User: What chemical problem does this site on a bacterial dienelactone hydrolase pose for a 65-residue minibinder?

Target: MARQDVEIPTADGTMDAQLHSPEGAGPWPAVILLTDAMGSRPTYEKMAQRLVAEGYVVLLPNVYYREGRAPLPNMEGSFQDEAFRQRIFGLIATLTPERVKKDGAAELDFLTGLKNVKGKAGVVGYCMGGGMAVRLAADSPERVAAAASFHGGRLATDTPDSPHRLVGKVQGELYFGHADQDATMPADAIARLEAALKESGVKHQSELYVGARHGFAVEGSQVYDKDAAEQHWRRVLELFGRTLRG

Starting binder: MSEEEKRLRKKIREALEAMKKKGIEVESDRTVDRVIDILYAVGPDFIEGITEEQIEEVVKALYKQ

Predicted structure:
């Protein structure tokens, strides 16, 4: 299984990314893999390779490319440390809905240009990346066949740019694997999201991963839950199998 | 909106008012929305016990953009 470091031109500069490909000539469907707030790192590279083993080309973009090339320095530390907090807050602050939209379009343009890629893309995101995945599907509805969010936060808020307000724009299928007792996505927010999904008529499935905490799918997290993580793999591969291959 | 989020939003507004009184130019409700989204993006365990100093750190990060 091959990894290439690629550069994607954007309106704001050059986005570095990892492109993970199956062996052979293809073509294969493509998936964009969107990380949590700590960004591109070895655990997400392993997750990309898990998808590659199932016959997908996977793009793992550096969402923080405006601030530096991956691997970004000083991404490990304690939130008791002021310098570390300022580092992480500064990175997250660069991610606005407009920038996520521009970057998503550039990522999709890059994939469309690859000779070994076919069809509409899938998107999967974790934590912060969950909302970004929904946003990509809504921002490029004819180009994204499916998007999945796992232990996503802030998916249904009172703000005008909340992801749940965008689900009516989605033409593909959505999947939500919610963490249990997640303060970033509490029961009332899950209910608001579900109401928006049902009202919009978008094809979707939502599941609560009982007993699994925020971060359950990401190896290396203190709350990593192997059984819940394997269930999330079953669900995301079922989704992509029917939407990107079927 | 949860009671926890309401209390956090109140803390953020109070921090913004204190910064305004110090002559720091900050915007209104949109800043509150952005600050809370950034704090929550870190994760659920972090948002428990957020201090005024940490809120000011987020506001400063936003205004560098």
């Amino acid at each position: 299984m091959a990894r290439q470091d690629v550069e994607i031109p954007t309106a704001d500069g050059t986005m570095d990314a990892q492109l993970h490909s199956p062996e052979g000539a293809g073509p294969w469907p493509a998936v964009i893999l969107l990380t949590d707030a700590m960004g591109s790192r070895p655990t997400y590279e392993k997750m990309a390779q898990r998808l590659v083993a199932e016959g997908y080309v996977v793009l793992l973009p550096n969402v923080y490319y405006r601030e530096g090339r991956a691997p970004l320095p000083n991404m490990e530390g304690s939130f008791q440390d002021e310098a570390f907090r300022q580092r992480i807050f500064g990175l997250i602050a660069t991610l606005t809905p407009e920038r996520v939209k521009k970057d998503g379009a550039a990522e999709l343009d890059f994939l469309t240009g690859l000779k070994n890629v076919k069809g509409k893309a899938g998107v999967v995101g974790y934590c912060m990346g969950g909302g970004m995945a929904v946003r990509l599907a809504a921002d490029s509805p004819e180009r994204v066949a499916a998007a999945a969010s796992f232990h996503g936060g802030r998916l249904a808020t009172d703000t005008p740019d909340s992801p749940h307000r965008l689900v009516g724009k989605v033409q593909g299928e959505l999947y939500f694997g919610h963490a249990d007792q997640d303060a970033t996505m509490p029961a009332d927010a899950i209910a608001r999201l579900e109401a928006a999904l049902k009202e919009s008529g978008v094809k979707h499935q939502s599941e609560l991963y009982v007993g699994a905490r925020h971060g359950f799918a990401v190896e290396g997290s203190q709350v990593y839950d192997k059984d819940a993580a394997e269930q999330h793999w079953r669900r995301v591969l079922e989704l992509f199998g029917r939407t990107l291959r079927g | 909106m949860s009671e926890e989020e309401k209390r956090l939003r109140k803390k953020i507004r109070e921090a913004l008012e204190a910064m305004k009184k110090k002559g720091i130019e900050v915007e209104s409700d949109r800043t509150v929305d952005r600050v809370i989204d950034i704090l929550y993006a870190v994760g659920p365990d972090f948002i428990e016990g957020i201090t005024e100093e940490q809120i000011e750190e987020v506001v400063k990060a936003l205004y560098k953009q």

Reply: The target's greasy F79, F89 and I92 lie among the charged E82, R85, R154 and D161, so a binder must bury hydrophobic surface while accommodating both kinds of charge. All structures and outcomes here are computed, not measured. Each variant is compared with the reference, the best design so far. Replaced residues are the binder's, and the residues they touch are the target's.

User: E57, on helix 3, forms a salt bridge with R85, packs against Q86 and F89, and sits near the like-charged E82. How does E57Q look for predicted binding?

Reply: Poor; it deteriorates. Q57 keeps only Q86, and the binder's Q54 and A61 lose R85 and F89. Relieving the repulsion apparently does not repay those losses in this pose.

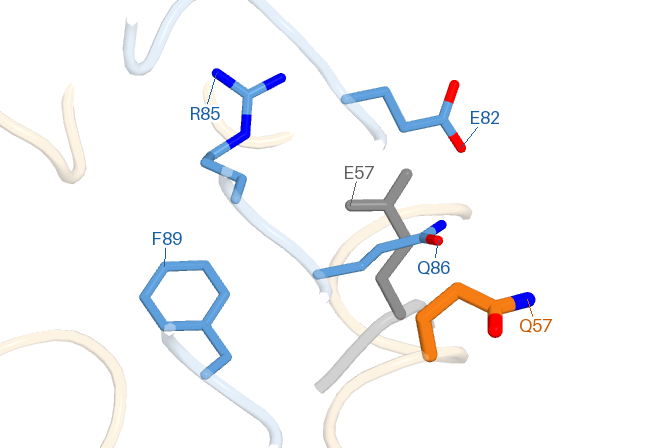
E57Q near the target's E82, R85, Q86 and F89, with the old side chain gray, the new one orange and target residues blue. In every panel, a dashed line is a polar contact in that particular model; a bond that most other predictions lack is treated as absent in the text.

User: R34, on helix 2, hydrogen-bonds to the A93 backbone, and the loop residue P44 rests on A183, T184 and H214. What's the predicted effect of R34Q with P44H?

Reply: Negative. Q34 has no stable partner, and H44 touches only A183. Either loss could be responsible.

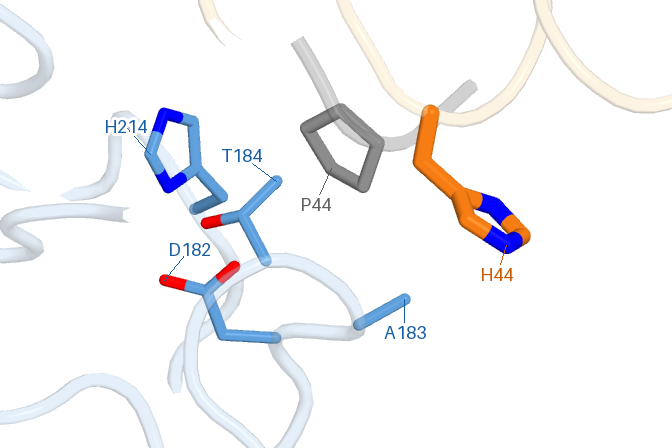
P44H beside the target's D182, A183, T184 and H214.

User: Y40, on helix 2, lies against R154 and T184, and V58, on helix 3, against F89. With Y40D and V58E, is the binder predicted to become less sticky?

Reply: Yes, far less, and the model cannot place it reliably. Putting carboxylates where nonpolar surfaces packed is probably costly, though the two replacements cannot be separated.

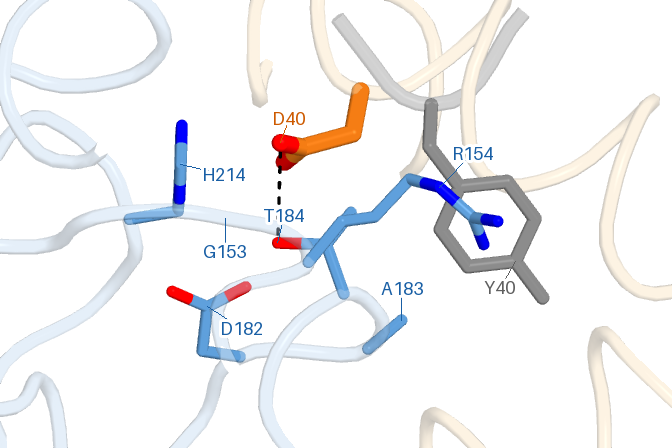
Y40D amid the target's G153, R154, D182, A183, T184 and H214.

User: I38, on helix 2, nestles against F89, I92 and A93, while G43, in the following loop, grazes T184. How do I38E and G43A look?

Reply: Very poor; predicted binding collapses, leaving no trustworthy pose. Burying glutamate in that greasy patch is a plausible cause, but losing glycine's backbone freedom could also matter.

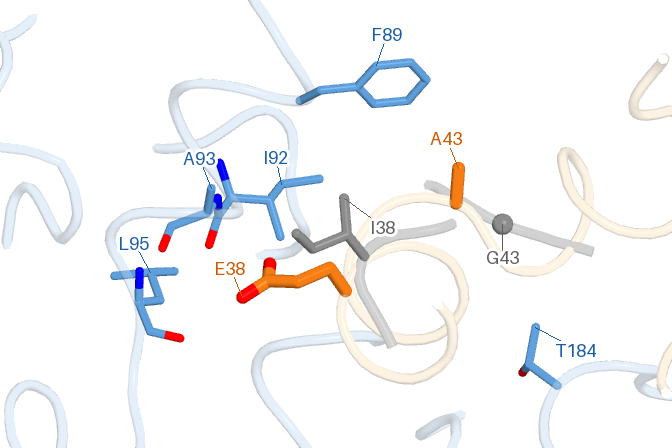
I38E and G43A laid onto the earlier pose, with the target's F89, I92, A93, L95 and T184.

User: V42, on helix 2, contacts F79 and F89, and Q54, on helix 3, contacts R85. What's the computed effect of V42F with Q54N?

Reply: Strongly negative. F42 adds I88 to its partners, while N54 only brushes R85 and F89. The ring may crowd the site, or the shorter amide may fit badly.

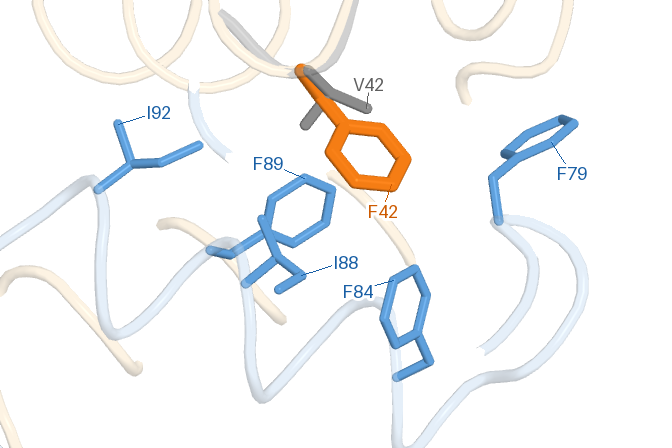
V42F among the target's F79, F84, I88, F89 and I92.

User: Does Y40H, replacing the ring that lies on R154 and T184, make the binder less sticky?

Reply: No, it is predicted to be about equally sticky. H40 keeps both partners, suggesting that a smaller ring suffices in this setting.

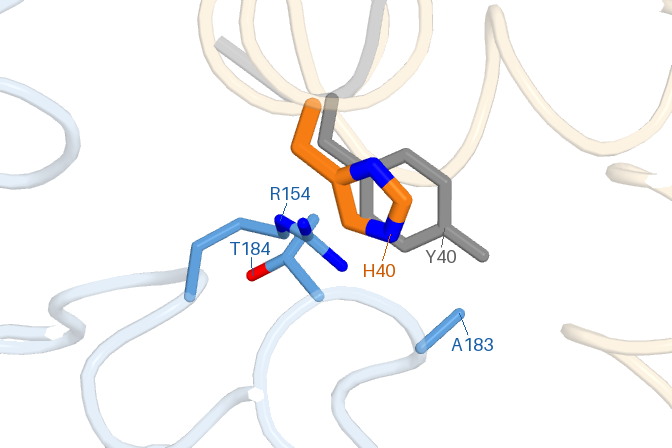
Y40H with the target's R154, A183 and T184.

User: How does E57K look, reversing the charge that pairs with R85 near E82, Q86 and F89?

Reply: Unremarkable, with predicted binding about unchanged. K57 touches only Q86, and the binder shifts: its E5 loses the salt bridge to R154, while its R30 gains one to D161. The new pose may compensate for losses like those seen with glutamine.

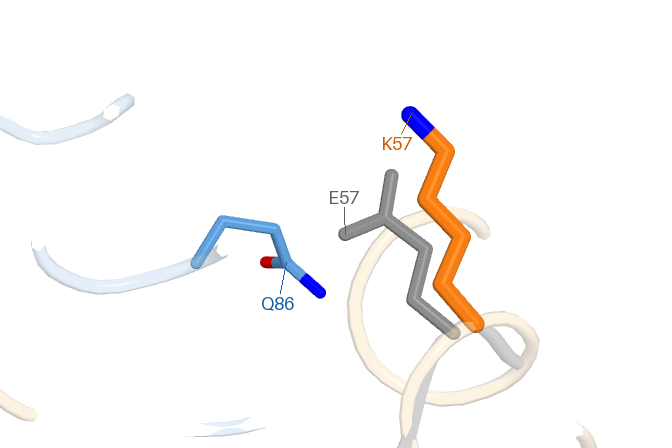
E57K by the target's Q86, with the old binder laid onto the new pose.

User: The loop residues I24 and I47 have no lasting contact with the target. What's the predicted effect of I24F with I47V?

Reply: Positive, and this variant becomes the reference. Neither new side chain holds a target contact, so the interface does not explain the gain. The binder's internal packing might, through either replacement.

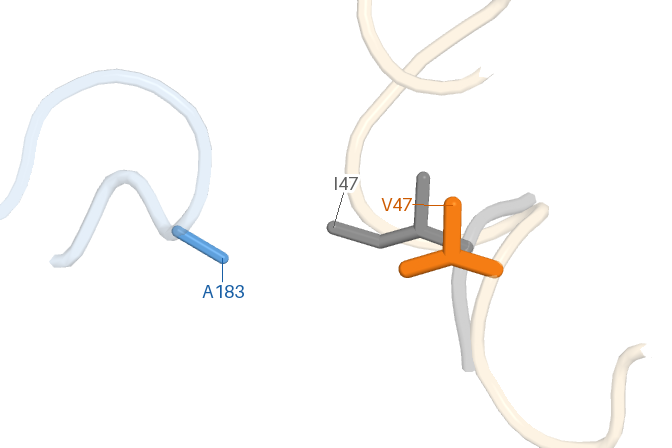
I47V and the target's A183.

User: In this reference, helix 2's R34 only skims A93 and T96, and L39 has no steady partner. Do R34Y and L39A make the binder less sticky?

Reply: Yes, much less in the prediction. Y34 hydrogen-bonds to the backbones of A93, L95 and T96 and packs on P97, while A39 meets F89. But the pose moves, and the binder's E5 and I36 let go of R154. The new contacts may come at the expense of the overall fit.

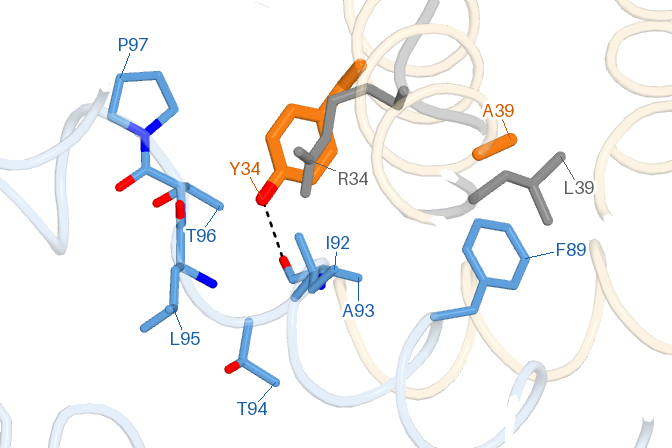
R34Y and L39A with the target's F89 and the stretch from I92 to P97.

User: How does V42A look, trimming the side chain that meets F79 and F89?

Reply: Poor; modelled binding deteriorates. A42 keeps F89 but loses F79. A lone methyl group probably fills the space between these rings less well than valine.

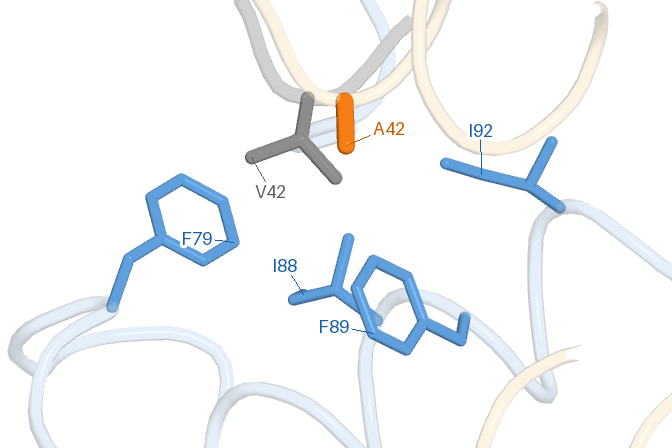
V42A facing the target's F79, I88, F89 and I92.

User: I36, on helix 2, leans on R154, and Q54 on R85. What's the predicted effect of I36Q with Q54W?

Reply: Negative. Q36 retains R154, and W54 spreads across F79, R85 and F89, while the binder's F46 loses the latter two. Tryptophan may simply displace a neighbour, although I36Q could contribute.

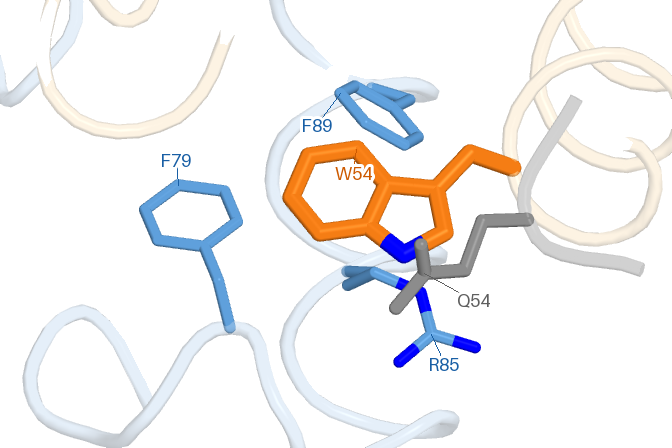
Q54W with the target's F79, R85 and F89.

User: With Q54N alone, shortening the side chain on R85, does the binder become less sticky?

Reply: Yes, predicted binding falls sharply. N54 still touches R85, but the binder's I36, A41 and V42 lose R154, M128 and F89, respectively. Glutamine's length may help seat the whole interface. This also means the earlier loss with Q54N cannot be pinned on V42F.

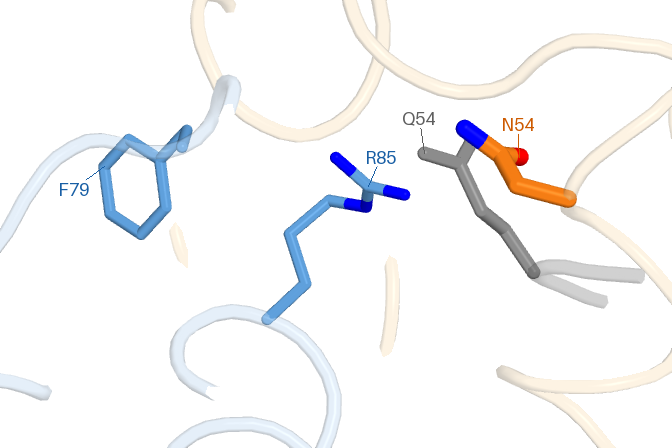
Q54N near the target's F79 and R85.

User: F46, in the loop before helix 3, touches F79, R85 and F89. How does F46I look?

Reply: Promising: predicted binding improves, and this becomes the reference, keeping I24F and I47V. I46 touches only F79, so added contact at this position is not the reason. A smaller hydrophobe may let its neighbours settle better.

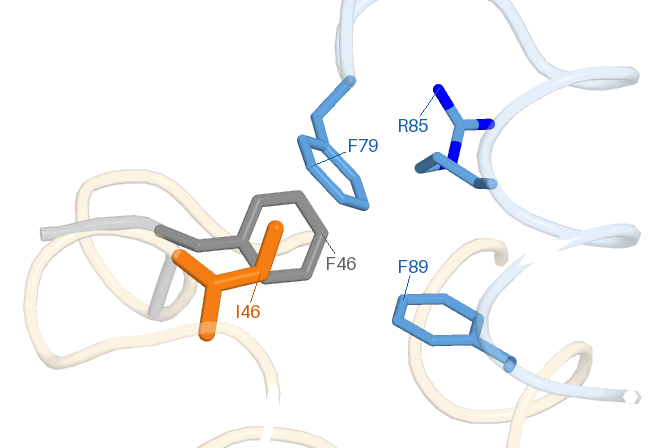
F46I beside the target's F79, R85 and F89.

User: D37, on helix 2, forms a salt bridge with R154, and V42 still meets F79 and F89. What's the computed effect of D37E with V42A?

Reply: Negative. E37 keeps the bridge and A42 touches both rings, but the binder's D33 loses its salt bridge and hydrogen bond to R154. The longer acid might disturb that arrangement, though V42A was already unfavorable alone.

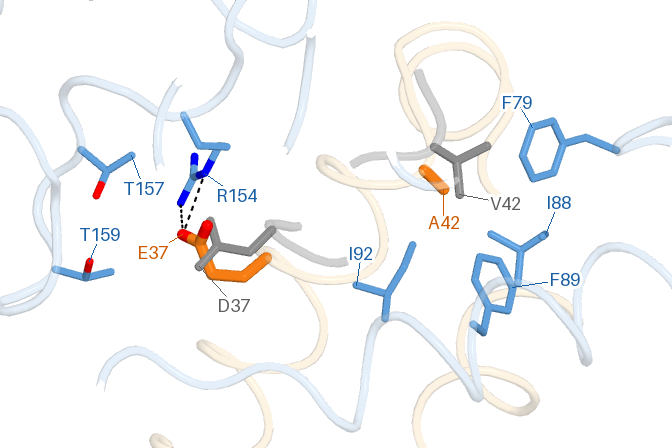
V42A and D37E with the target's F79, I88, F89, I92, R154, T157 and T159.

User: E17, on helix 1, has no regular target partner. If E17Q accompanies V42A at the F79 and F89 patch, is the binder less sticky?

Reply: Yes, according to the prediction. Q17 remains without a partner, and A42 keeps only F79. The binder's D33 again loses R154, so that loss does not require D37E. Underfilling at position 42 is the likeliest common cause.

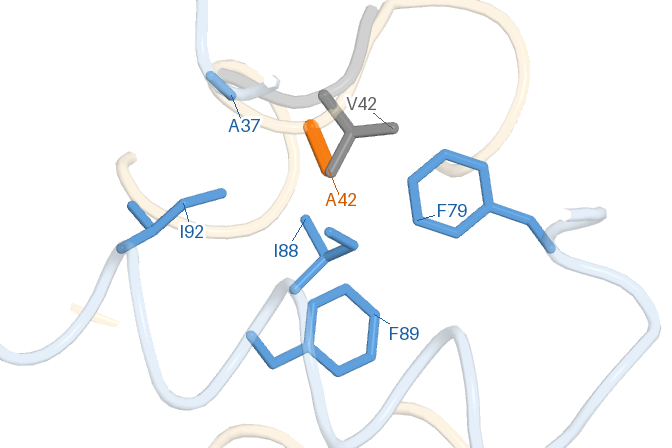
V42A with the target's A37, F79, I88, F89 and I92.

User: K10, on helix 1, makes no steady contact, and Y40 now covers A183 as well as R154 and T184. How do K10R and Y40H look?

Reply: Poor; predicted binding deteriorates. R10 finds no partner, H40 misses A183, and the binder's D33 and M1 lose R154 and D188. Tyrosine's extra reach may matter more in this reference, but K10R is not ruled out.

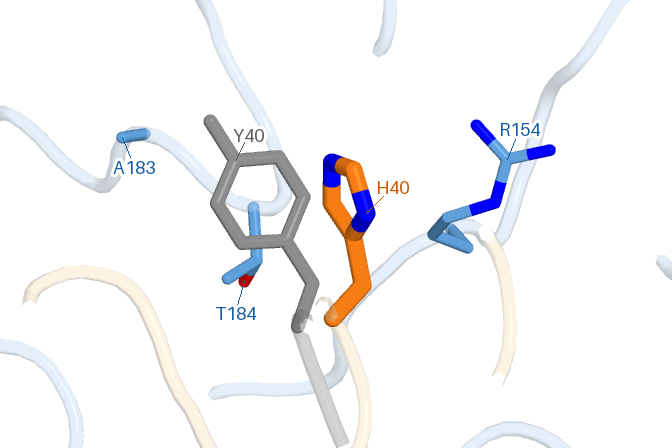
Y40H against the target's R154, A183 and T184.

User: And the predicted effect of Y40H, at those same three contacts, paired with E17Q at the noncontacting helix 1 position?

Reply: Negative. Q17 touches nothing consistently, H40 again misses A183, and the binder's M1 loses its backbone hydrogen bond to D188. The repetition suggests that histidine's tolerance depends on context, although Y40H is never isolated on this reference.

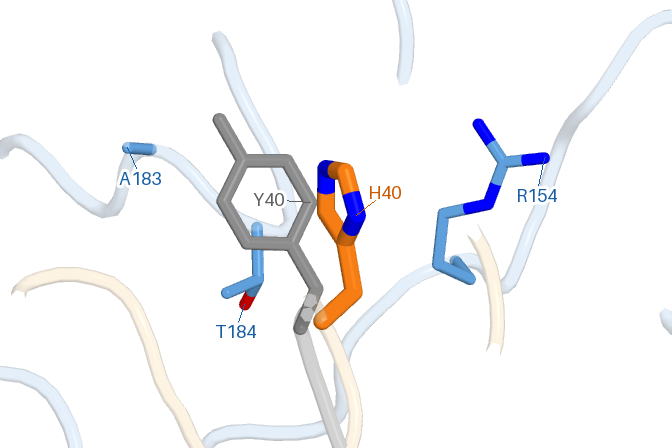
Y40H alongside the target's R154, A183 and T184.

User: Which design comes out best, and what does this target want?

Reply: The best carries I24F, I47V and F46I. It is predicted to bind better than the start, with a confidently modelled interface.

Final binder: MSEEEKRLRKKIREALEAMKKKGFEVESDRTVDRVIDILYAVGPDIVEGITEEQIEEVVKALYKQ

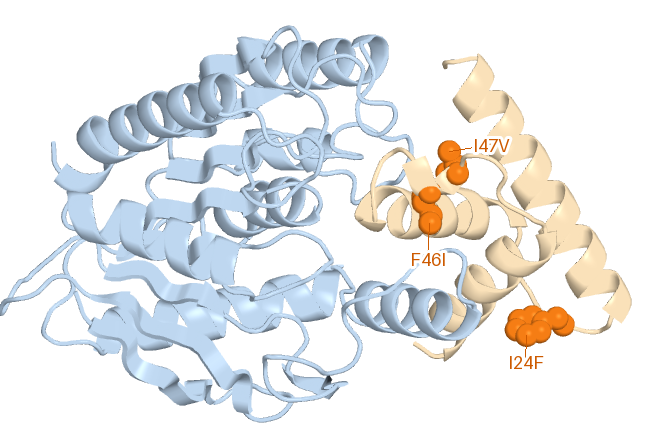
The final complex, with the target pale blue, the binder pale orange and side chains that differ from the start as orange spheres.

The predictions favor a hydrophobic centre, with the binder's I38, L39, A41, V42, V58 and A61 covering the target's F79, F89, I92 and M128. Size matters there: valine is preferred to alanine at 42, and isoleucine to phenylalanine at 46.

At the rim, they favor the binder's acidic E5, D33 and D37 around the target's R154, with a ring at 40, tyrosine being the safer choice. The target's R85 is well served by glutamine at 54 and glutamate at 57, although lysine at 57 is tolerated in a shifted pose.

They argue against shortening Q54 and, on the evidence of paired replacements, against putting acids at packing positions 38, 40 and 58. Extra contacts from bulky aromatics are no guarantee of a gain, while loop positions without target contacts can still improve predicted binding.